Q: How does a small protein grip a sheet whose edge needs hydrogen-bond partners and whose face mixes oily side chains with polar ones? The site belongs to an NHL repeat-containing protein from Bdelloidea, and the binder is a 68-residue minibinder.

The target, possibly a single domain: MKWVEGAKQGIVVAGGQGQGNGLTQLYCPQGVVVDQLGTVYVADQGNDRIMRWPKGATQGSAIVGGNGRGGQSNQLYGPVGLSFDRHGNLYVVDYGNHRVQEFNIDSNA

The starting binder: NRIYYMNFEEFAELLTEDEKKALEAIFEKYGLDKSKPFAPIPLDKIEDESEREAVRAAMLKMLDYFAR

Co-folded model of the target and the binder:
Amino acid sequence: MKWVEGAKQGIVVAGGQGQGNGLTQLYCPQGVVVDQLGTVYVADQGNDRIMRWPKGATQGSAIVGGNGRGGQSNQLYGPVGLSFDRHGNLYVVDYGNHRVQEFNIDSNA
Amino acid sequence: NRIYYMNFEEFAELLTEDEKKALEAIFEKYGLDKSKPFAPIPLDKIEDESEREAVRAAMLKMLDYFAR
Repeated sequence: MKWVEGAKQGIVVAGGQGQGNGLTQLYCPQGVVVDQLGTVYVADQGNDRIMRWPKGATQGSAIVGGNGRGGQSNQLYGPVGLSFDRHGNLYVVDYGNHRVQEFNIDSNA
Repeated sequence: NRIYYMNFEEFAELLTEDEKKALEAIFEKYGLDKSKPFAPIPLDKIEDESEREAVRAAMLKMLDYFAR
């Protein structure tokens, strides 16, 4: 698996504050991507959310999930991977729900 | 947001023969339900680390299929 260089920096910041569901914490993270602006996105598998760290940020924010484990469109179940397509849409493997979700994050992220 | 499903045969085309056999063995071991649209075994039910990584790696190849 290849990581964009900014992804390593985002993981170190997130992982350095211990395991948990806080904005500086992760639980069993399973994937990382970095967009063209240097923003780091993490599939926080154990917390059922996708976290975002803008370049240089010291804490993240949940952009999807974190609304309880489930199958609603604003919920995730153990996300294990994410990737951008060439149009900037984020694809998330919502593993426990046996589906892939596509998100447009440019307008309201 | 949009929701997509991928069947097992589409996964298999993204895998090496060894990966395919390993994944099929994992699914059979943990109870693949053929009556449903293809769905991977929940990661938290897979106790062996190498099996979890094999399933995760296959899921990431699914992203290459959709995220073009």

A: The binder pairs its first strand with target Val100 and Glu102, sets a loop against target Tyr95, and lays its third helix across the face. Structures and outcomes alike are computed here, and nothing is measured in an experiment. Each variant is compared with the template, the best binder so far.

Q: Is there any binding benefit from Asn1Thr with Leu43Lys?

A: No predicted benefit, and no harm. Thr1 still rests on target Phe103. In the loop, Lys43 gives up leucine's packing against target Gln30 and Val80, so that packing seems dispensable.

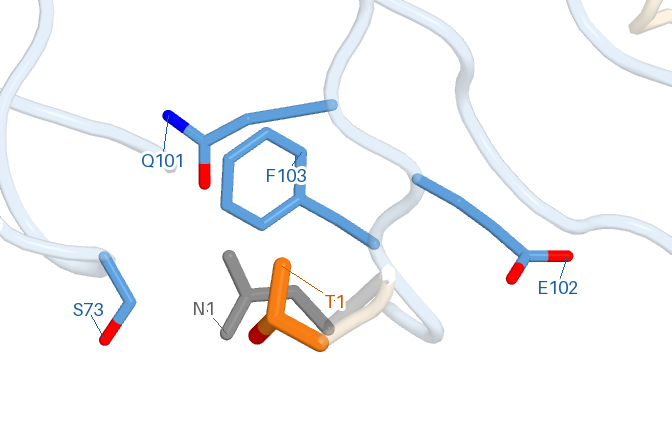
Asn1Thr near target Gln101 and Phe103, with the old side chain gray, the new one orange and target residues blue. Dashes in these pictures mark polar contacts in a single prediction; the description keeps to bonds found in a majority of the models.

Q: Do Asn1Gln and Leu43Tyr help or hurt?

A: Neither, as modelled. Gln1 adds hydrogen bonds to target Gln101 and the Ser73 backbone, while Tyr43 shifts to target Gln45 and Tyr95. Added polar bonds may only repay the cost of shedding water.

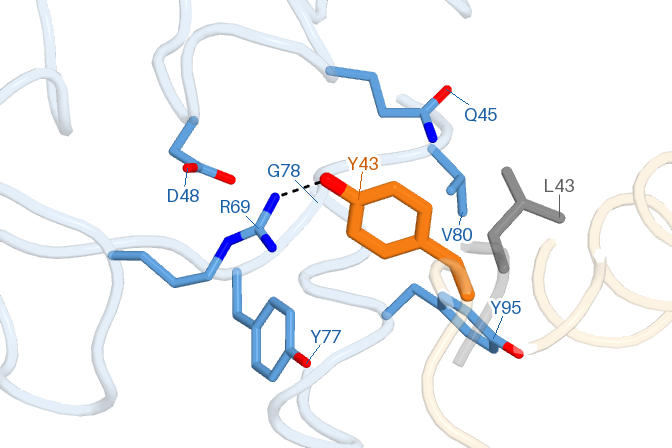
Leu43Tyr near target Gln45, Val80 and Tyr95.

Q: Do Arg2Glu and Tyr4Met make the binder stickier?

A: No, it is predicted to be about equally sticky. Glu2 brings a like charge near target Glu102, and Met4 loses tyrosine's hydrogen bond to it. Both keep their backbone pairing, which may explain the strand's tolerance.

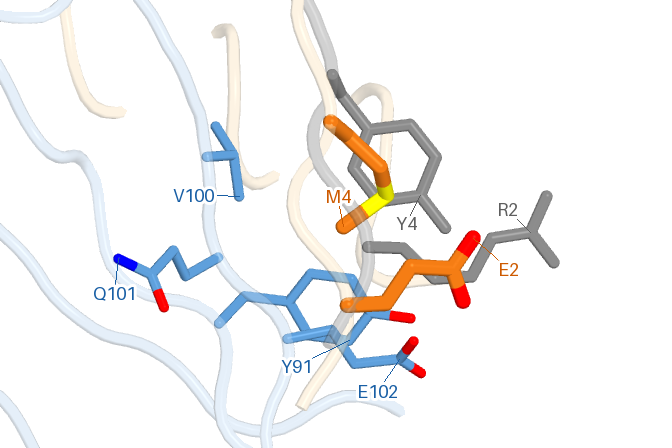
Arg2Glu and Tyr4Met beside target Tyr91, Val100 and Glu102.

Q: If the template acquires Asn1Gln and Ile41Ala, which way does binding move?

A: Probably nowhere; the prediction stays flat. Gln1 makes its extra bonds again. Ala41 loses the loop's backbone bond to target Tyr95, but binder Phe38 settles against that ring, perhaps compensating.

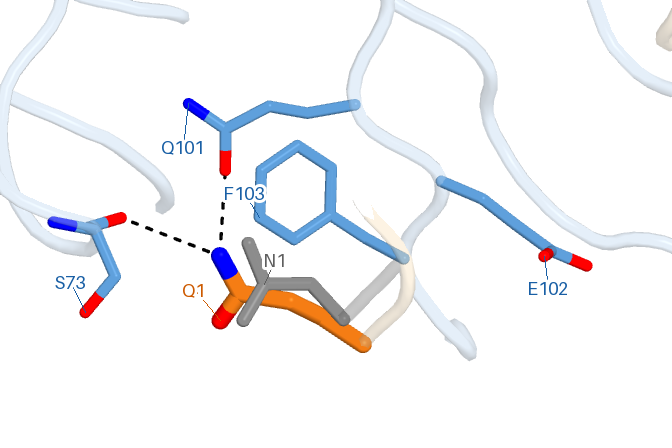
Asn1Gln near target Ser73, Gln101 and Phe103.

Q: Tell me what Ala39Pro does to affinity.

A: It raises predicted affinity, and this variant becomes the template. Alanine simply rests against target His98; proline packs against target Tyr95 and hydrogen-bonds to His98 through its backbone. Proline's ring restricts the chain, plausibly holding the loop in a shape that suits both residues.

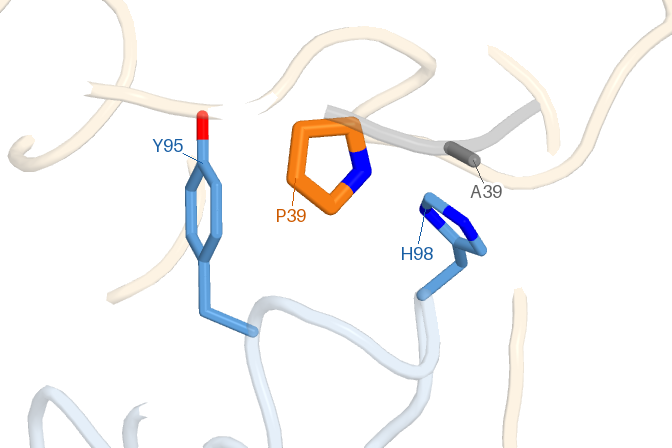
Ala39Pro beside target Tyr95 and His98.

Q: Any benefit from Ile3Val with Ile41Phe?

A: Neither benefit nor harm is predicted. On the strand, Val3 touches target Gln101 as well as Arg99. Phe41 loses the backbone bond to target Tyr95 and only grazes it. Opposing effects could be cancelling.

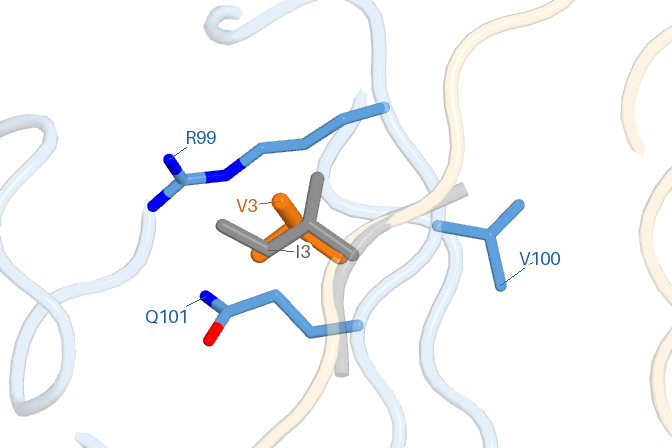
Ile3Val beside target Arg99 and Gln101.

Q: Do Leu60Ile and Met62Glu help or hurt?

A: They hurt badly in the prediction. The original helix residues only brush target Val80, Gly81 and Val100, and the variant has no reliable bound arrangement to inspect. A charge beside the oily target Val100 could be costly, but neither substitution is isolated.

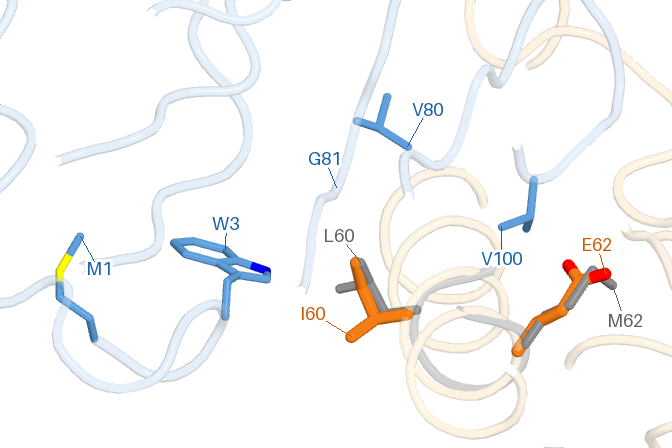
Leu60Ile and Met62Glu with target Val80, Gly81 and Val100.

Q: Is the binder stickier with Thr16Ser and Pro39Ser?

A: No, less sticky, as computed. Position 16 makes no lasting target contact. Ser39 loses proline's packing against target Tyr95 and its bond to target His98, making a looser loop the likelier cause.

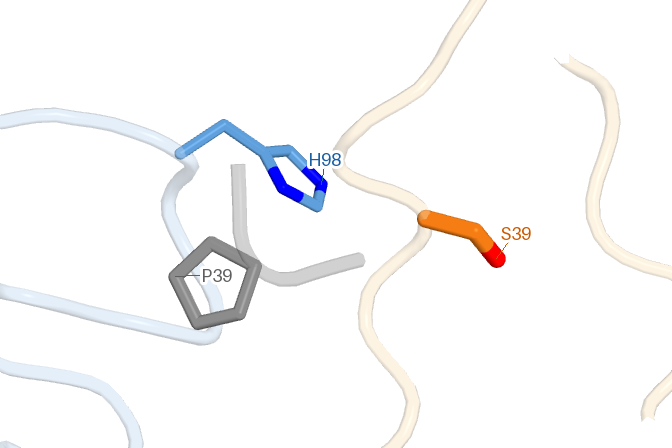
Pro39Ser near target His98, with the old binder laid onto the new pose.

Q: Suppose the template takes Ile3Val and Arg68Gln. Where does binding go?

A: Upward, the prediction says, and both are carried forward. Val3 again reaches target Gln101, while binder Tyr4 and Tyr5 regain target Val100 and Arg99. Terminal Gln68 loses a backbone bond to target Arg86, but also removes a positive charge near it. Either substitution could contribute.

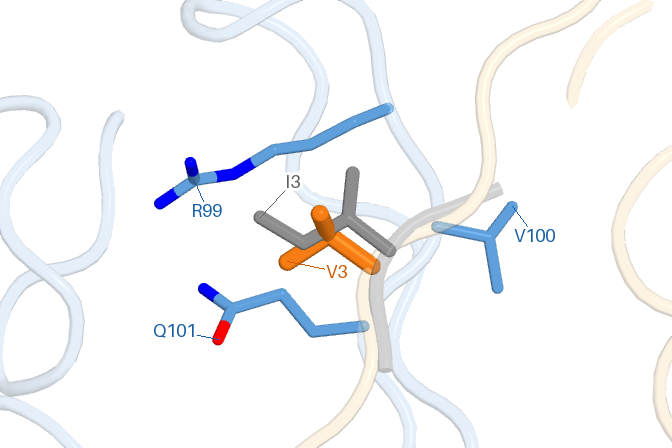
Ile3Val alongside target Arg99, Val100 and Gln101.

Q: What do Pro39Trp and Leu43Met do to affinity?

A: They lower predicted affinity. Trp39 keeps proline's contacts and adds more with target Tyr95 and His98, while Met43 adds target Val80. Those gains don't explain the decline; losing proline's rigidity might.

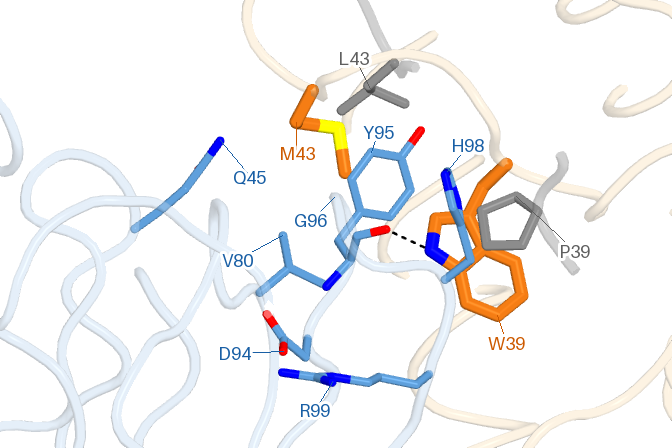
Pro39Trp and Leu43Met near target Val80, Tyr95 and His98.

Q: Any benefit from Ile41Phe alone?

A: None; it's a predicted liability. Isoleucine skims target Tyr95, and phenylalanine skims both that residue and target His98. The contacts offer no clear reason, though the ring gains no snug fit for its bulk.

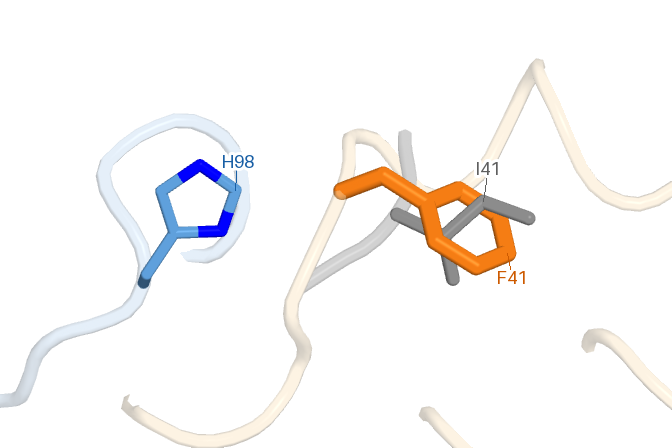
Ile41Phe near target His98.

Q: Does Arg56Tyr help or hurt?

A: Neither, by prediction. This helix position trades a hydrogen bond with target Gln30 for packing against target Tyr27 and Val80 and bonds to their backbones, apparently an even exchange.

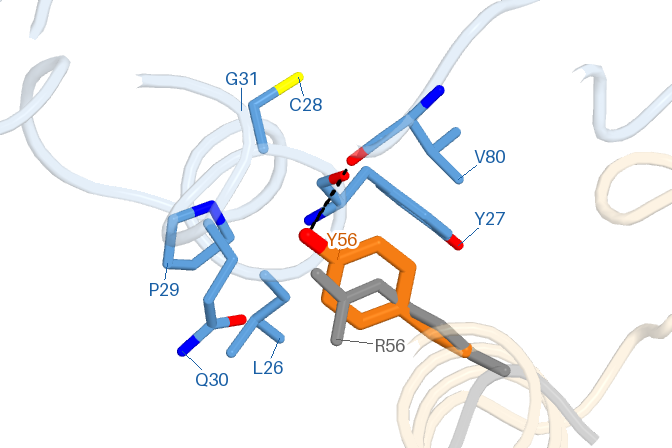
Arg56Tyr among target Tyr27, Gln30 and Val80.

Q: Do Val55His and Met59Leu make it stickier?

A: No, it is expected to be less sticky. In the helix, the more polar His55 largely loses valine's packing against target Tyr95. Leu59 retains target Val93 and Tyr95, though its branched shape may fit less well than flexible methionine. The two effects can't be separated.

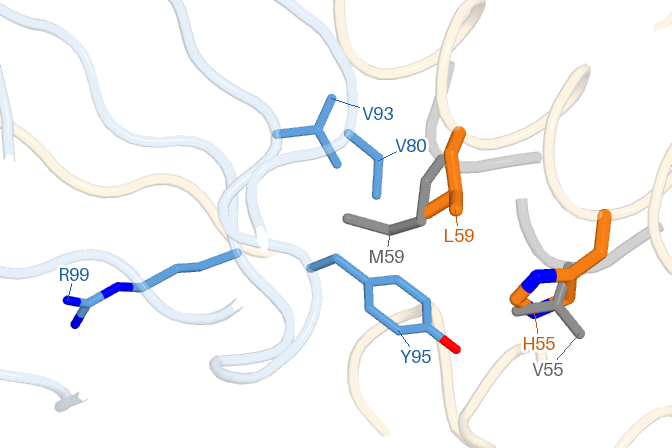
Val55His and Met59Leu facing target Val80, Val93 and Tyr95.

Q: Which way would binding move with Asn1Gln and Met59Phe?

A: Downward, as modelled. Gln1 adds a bond to the target Ser73 backbone, and Phe59 keeps methionine's partners. Since Gln1 appears in earlier neutral variants, suspicion falls on a rigid ring fitting poorly against target Val93 and Tyr95.

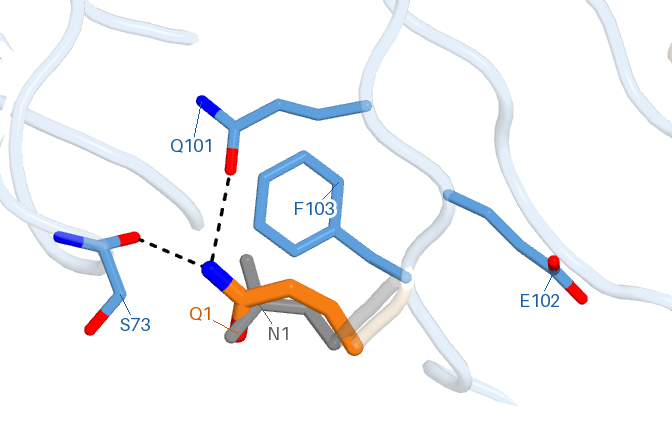
Asn1Gln beside target Ser73, Gln101 and Phe103.

Q: Tell me what Arg2Ser and Val3Thr do to affinity.

A: They lower computed affinity. Ser2 preserves the pairing with target Glu102, but Thr3 and binder Asn1 lose their packing and hydrogen bond, respectively, with target Gln101. Threonine replaces a valine methyl with a hydroxyl, which may suit this packing site poorly.

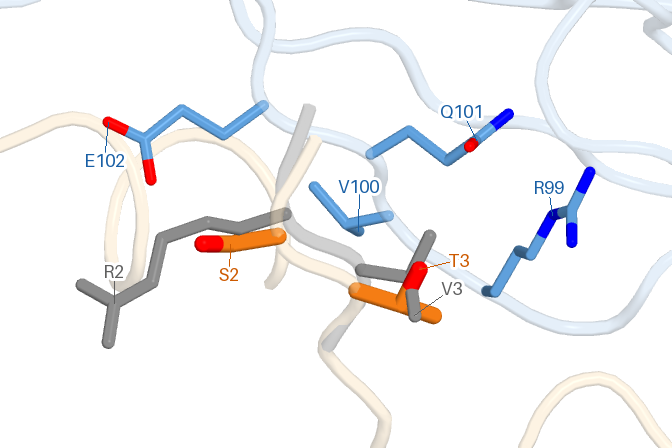
Arg2Ser and Val3Thr along target Arg99 through Glu102.

Q: Any benefit from Phe11Leu with Leu43Ile?

A: Yes, a predicted benefit, and both join the template. Position 11, in the first helix, has no stable target contact, and Ile43 rests on target Tyr95 as leucine does. The contacts leave the gain unexplained; packing within the binder may matter.

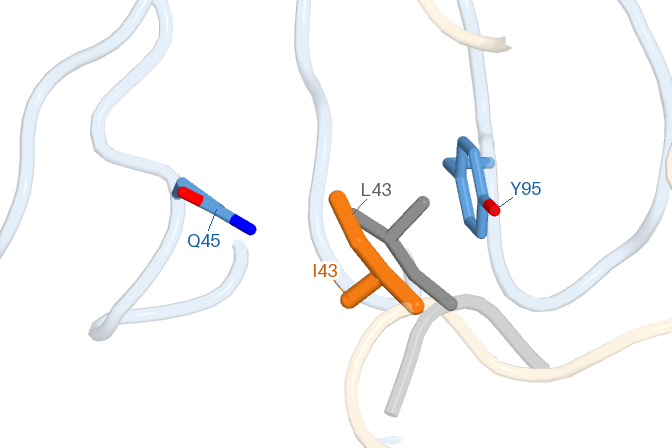
Leu43Ile near target Gln45 and Tyr95.

Q: Do Arg2His and Leu32Gly help or hurt?

A: They help predicted binding, and both are kept. His2 holds target Glu102 as arginine does, and position 32 stays off the target. However, binder Lys36 and Pro37 now meet target His98, and Phe38 meets target Val93, while Pro39 leaves target Tyr95. Glycine's freedom may let the loop resettle, though His2 could share the credit.

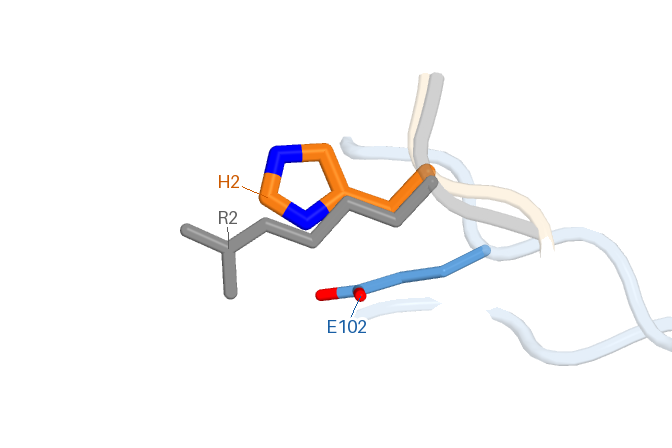
Arg2His beside target Glu102.

Q: Is it stickier with Leu63Met and Asp64Ser?

A: No, less sticky in the prediction. Met63 still covers target Gly81, Leu82, Ser83 and Val93, but loses leucine's contact with target Tyr91. That may be the cost, although position 64, off the interface, could affect the helix itself.

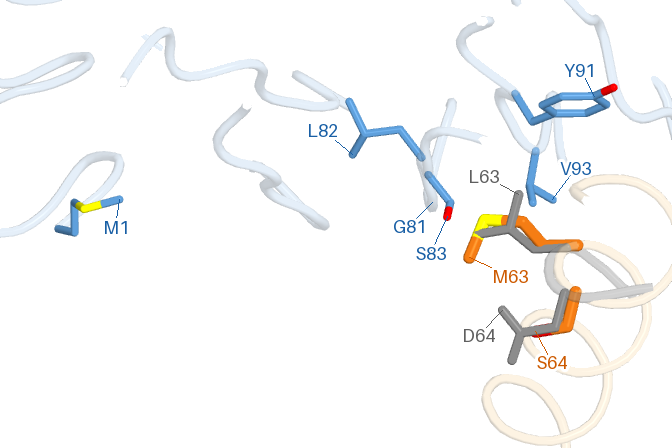
Leu63Met and Asp64Ser with target Ser83, Tyr91 and Val93.

Q: If the template acquires Gln68Arg, where does binding go?

A: Downward, by prediction, so glutamine stays. Arginine restores a backbone bond with target Arg86, which glutamine hardly touches, yet binder residues 36 to 38 lose their new contacts as Pro39 re-engages. Repulsion between the arginines is plausible, but doesn't obviously explain the loop's shift.

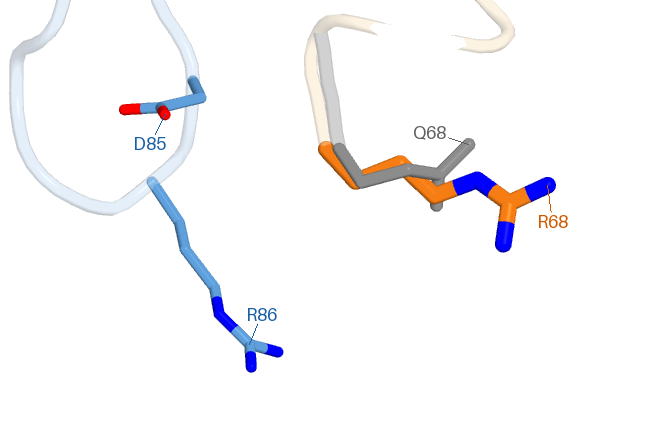
Gln68Arg near target Asp85 and Arg86.

Q: Which design is best overall?

A: The one carrying Arg2His, Ile3Val, Phe11Leu, Leu32Gly, Ala39Pro, Leu43Ile and Arg68Gln. Its predicted binding is far better than the starting binder's, and its interface is modelled with confidence.

Its sequence: NHVYYMNFEELAELLTEDEKKALEAIFEKYGGDKSKPFPPIPIDKIEDESEREAVRAAMLKMLDYFAQ

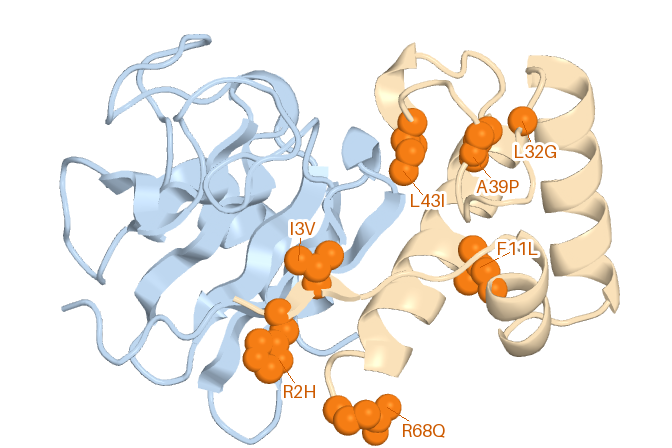
The whole final complex, with the target pale blue, the binder pale orange and side chains that differ from the start as orange spheres.

Q: What does this target want from a binder?

A: The predictions favor a strand whose positions 2 and 4 pair by backbone with target Glu102 and Val100, with a small nonpolar valine between them. On the helix, they favor hydrophobic residues: Val55 against target Tyr95, Met59 and Leu63 around target Val93, and Met62 and Phe66 against target Val100. The preferred loop wraps target Tyr95 and His98 using Lys36, Pro37, Phe38, Ile41 and Ile43, probably shaped by Pro39 and perhaps by Gly32.

They disfavor phenylalanine at 41 and arginine in place of glutamine at 68. Paired substitutions also warn, less specifically, against glutamate at 62, polar residues at 3 or 55, and replacing Pro39, Met59 or Leu63. Extra hydrogen bonds at the binder's ends bring no predicted gain in these variants.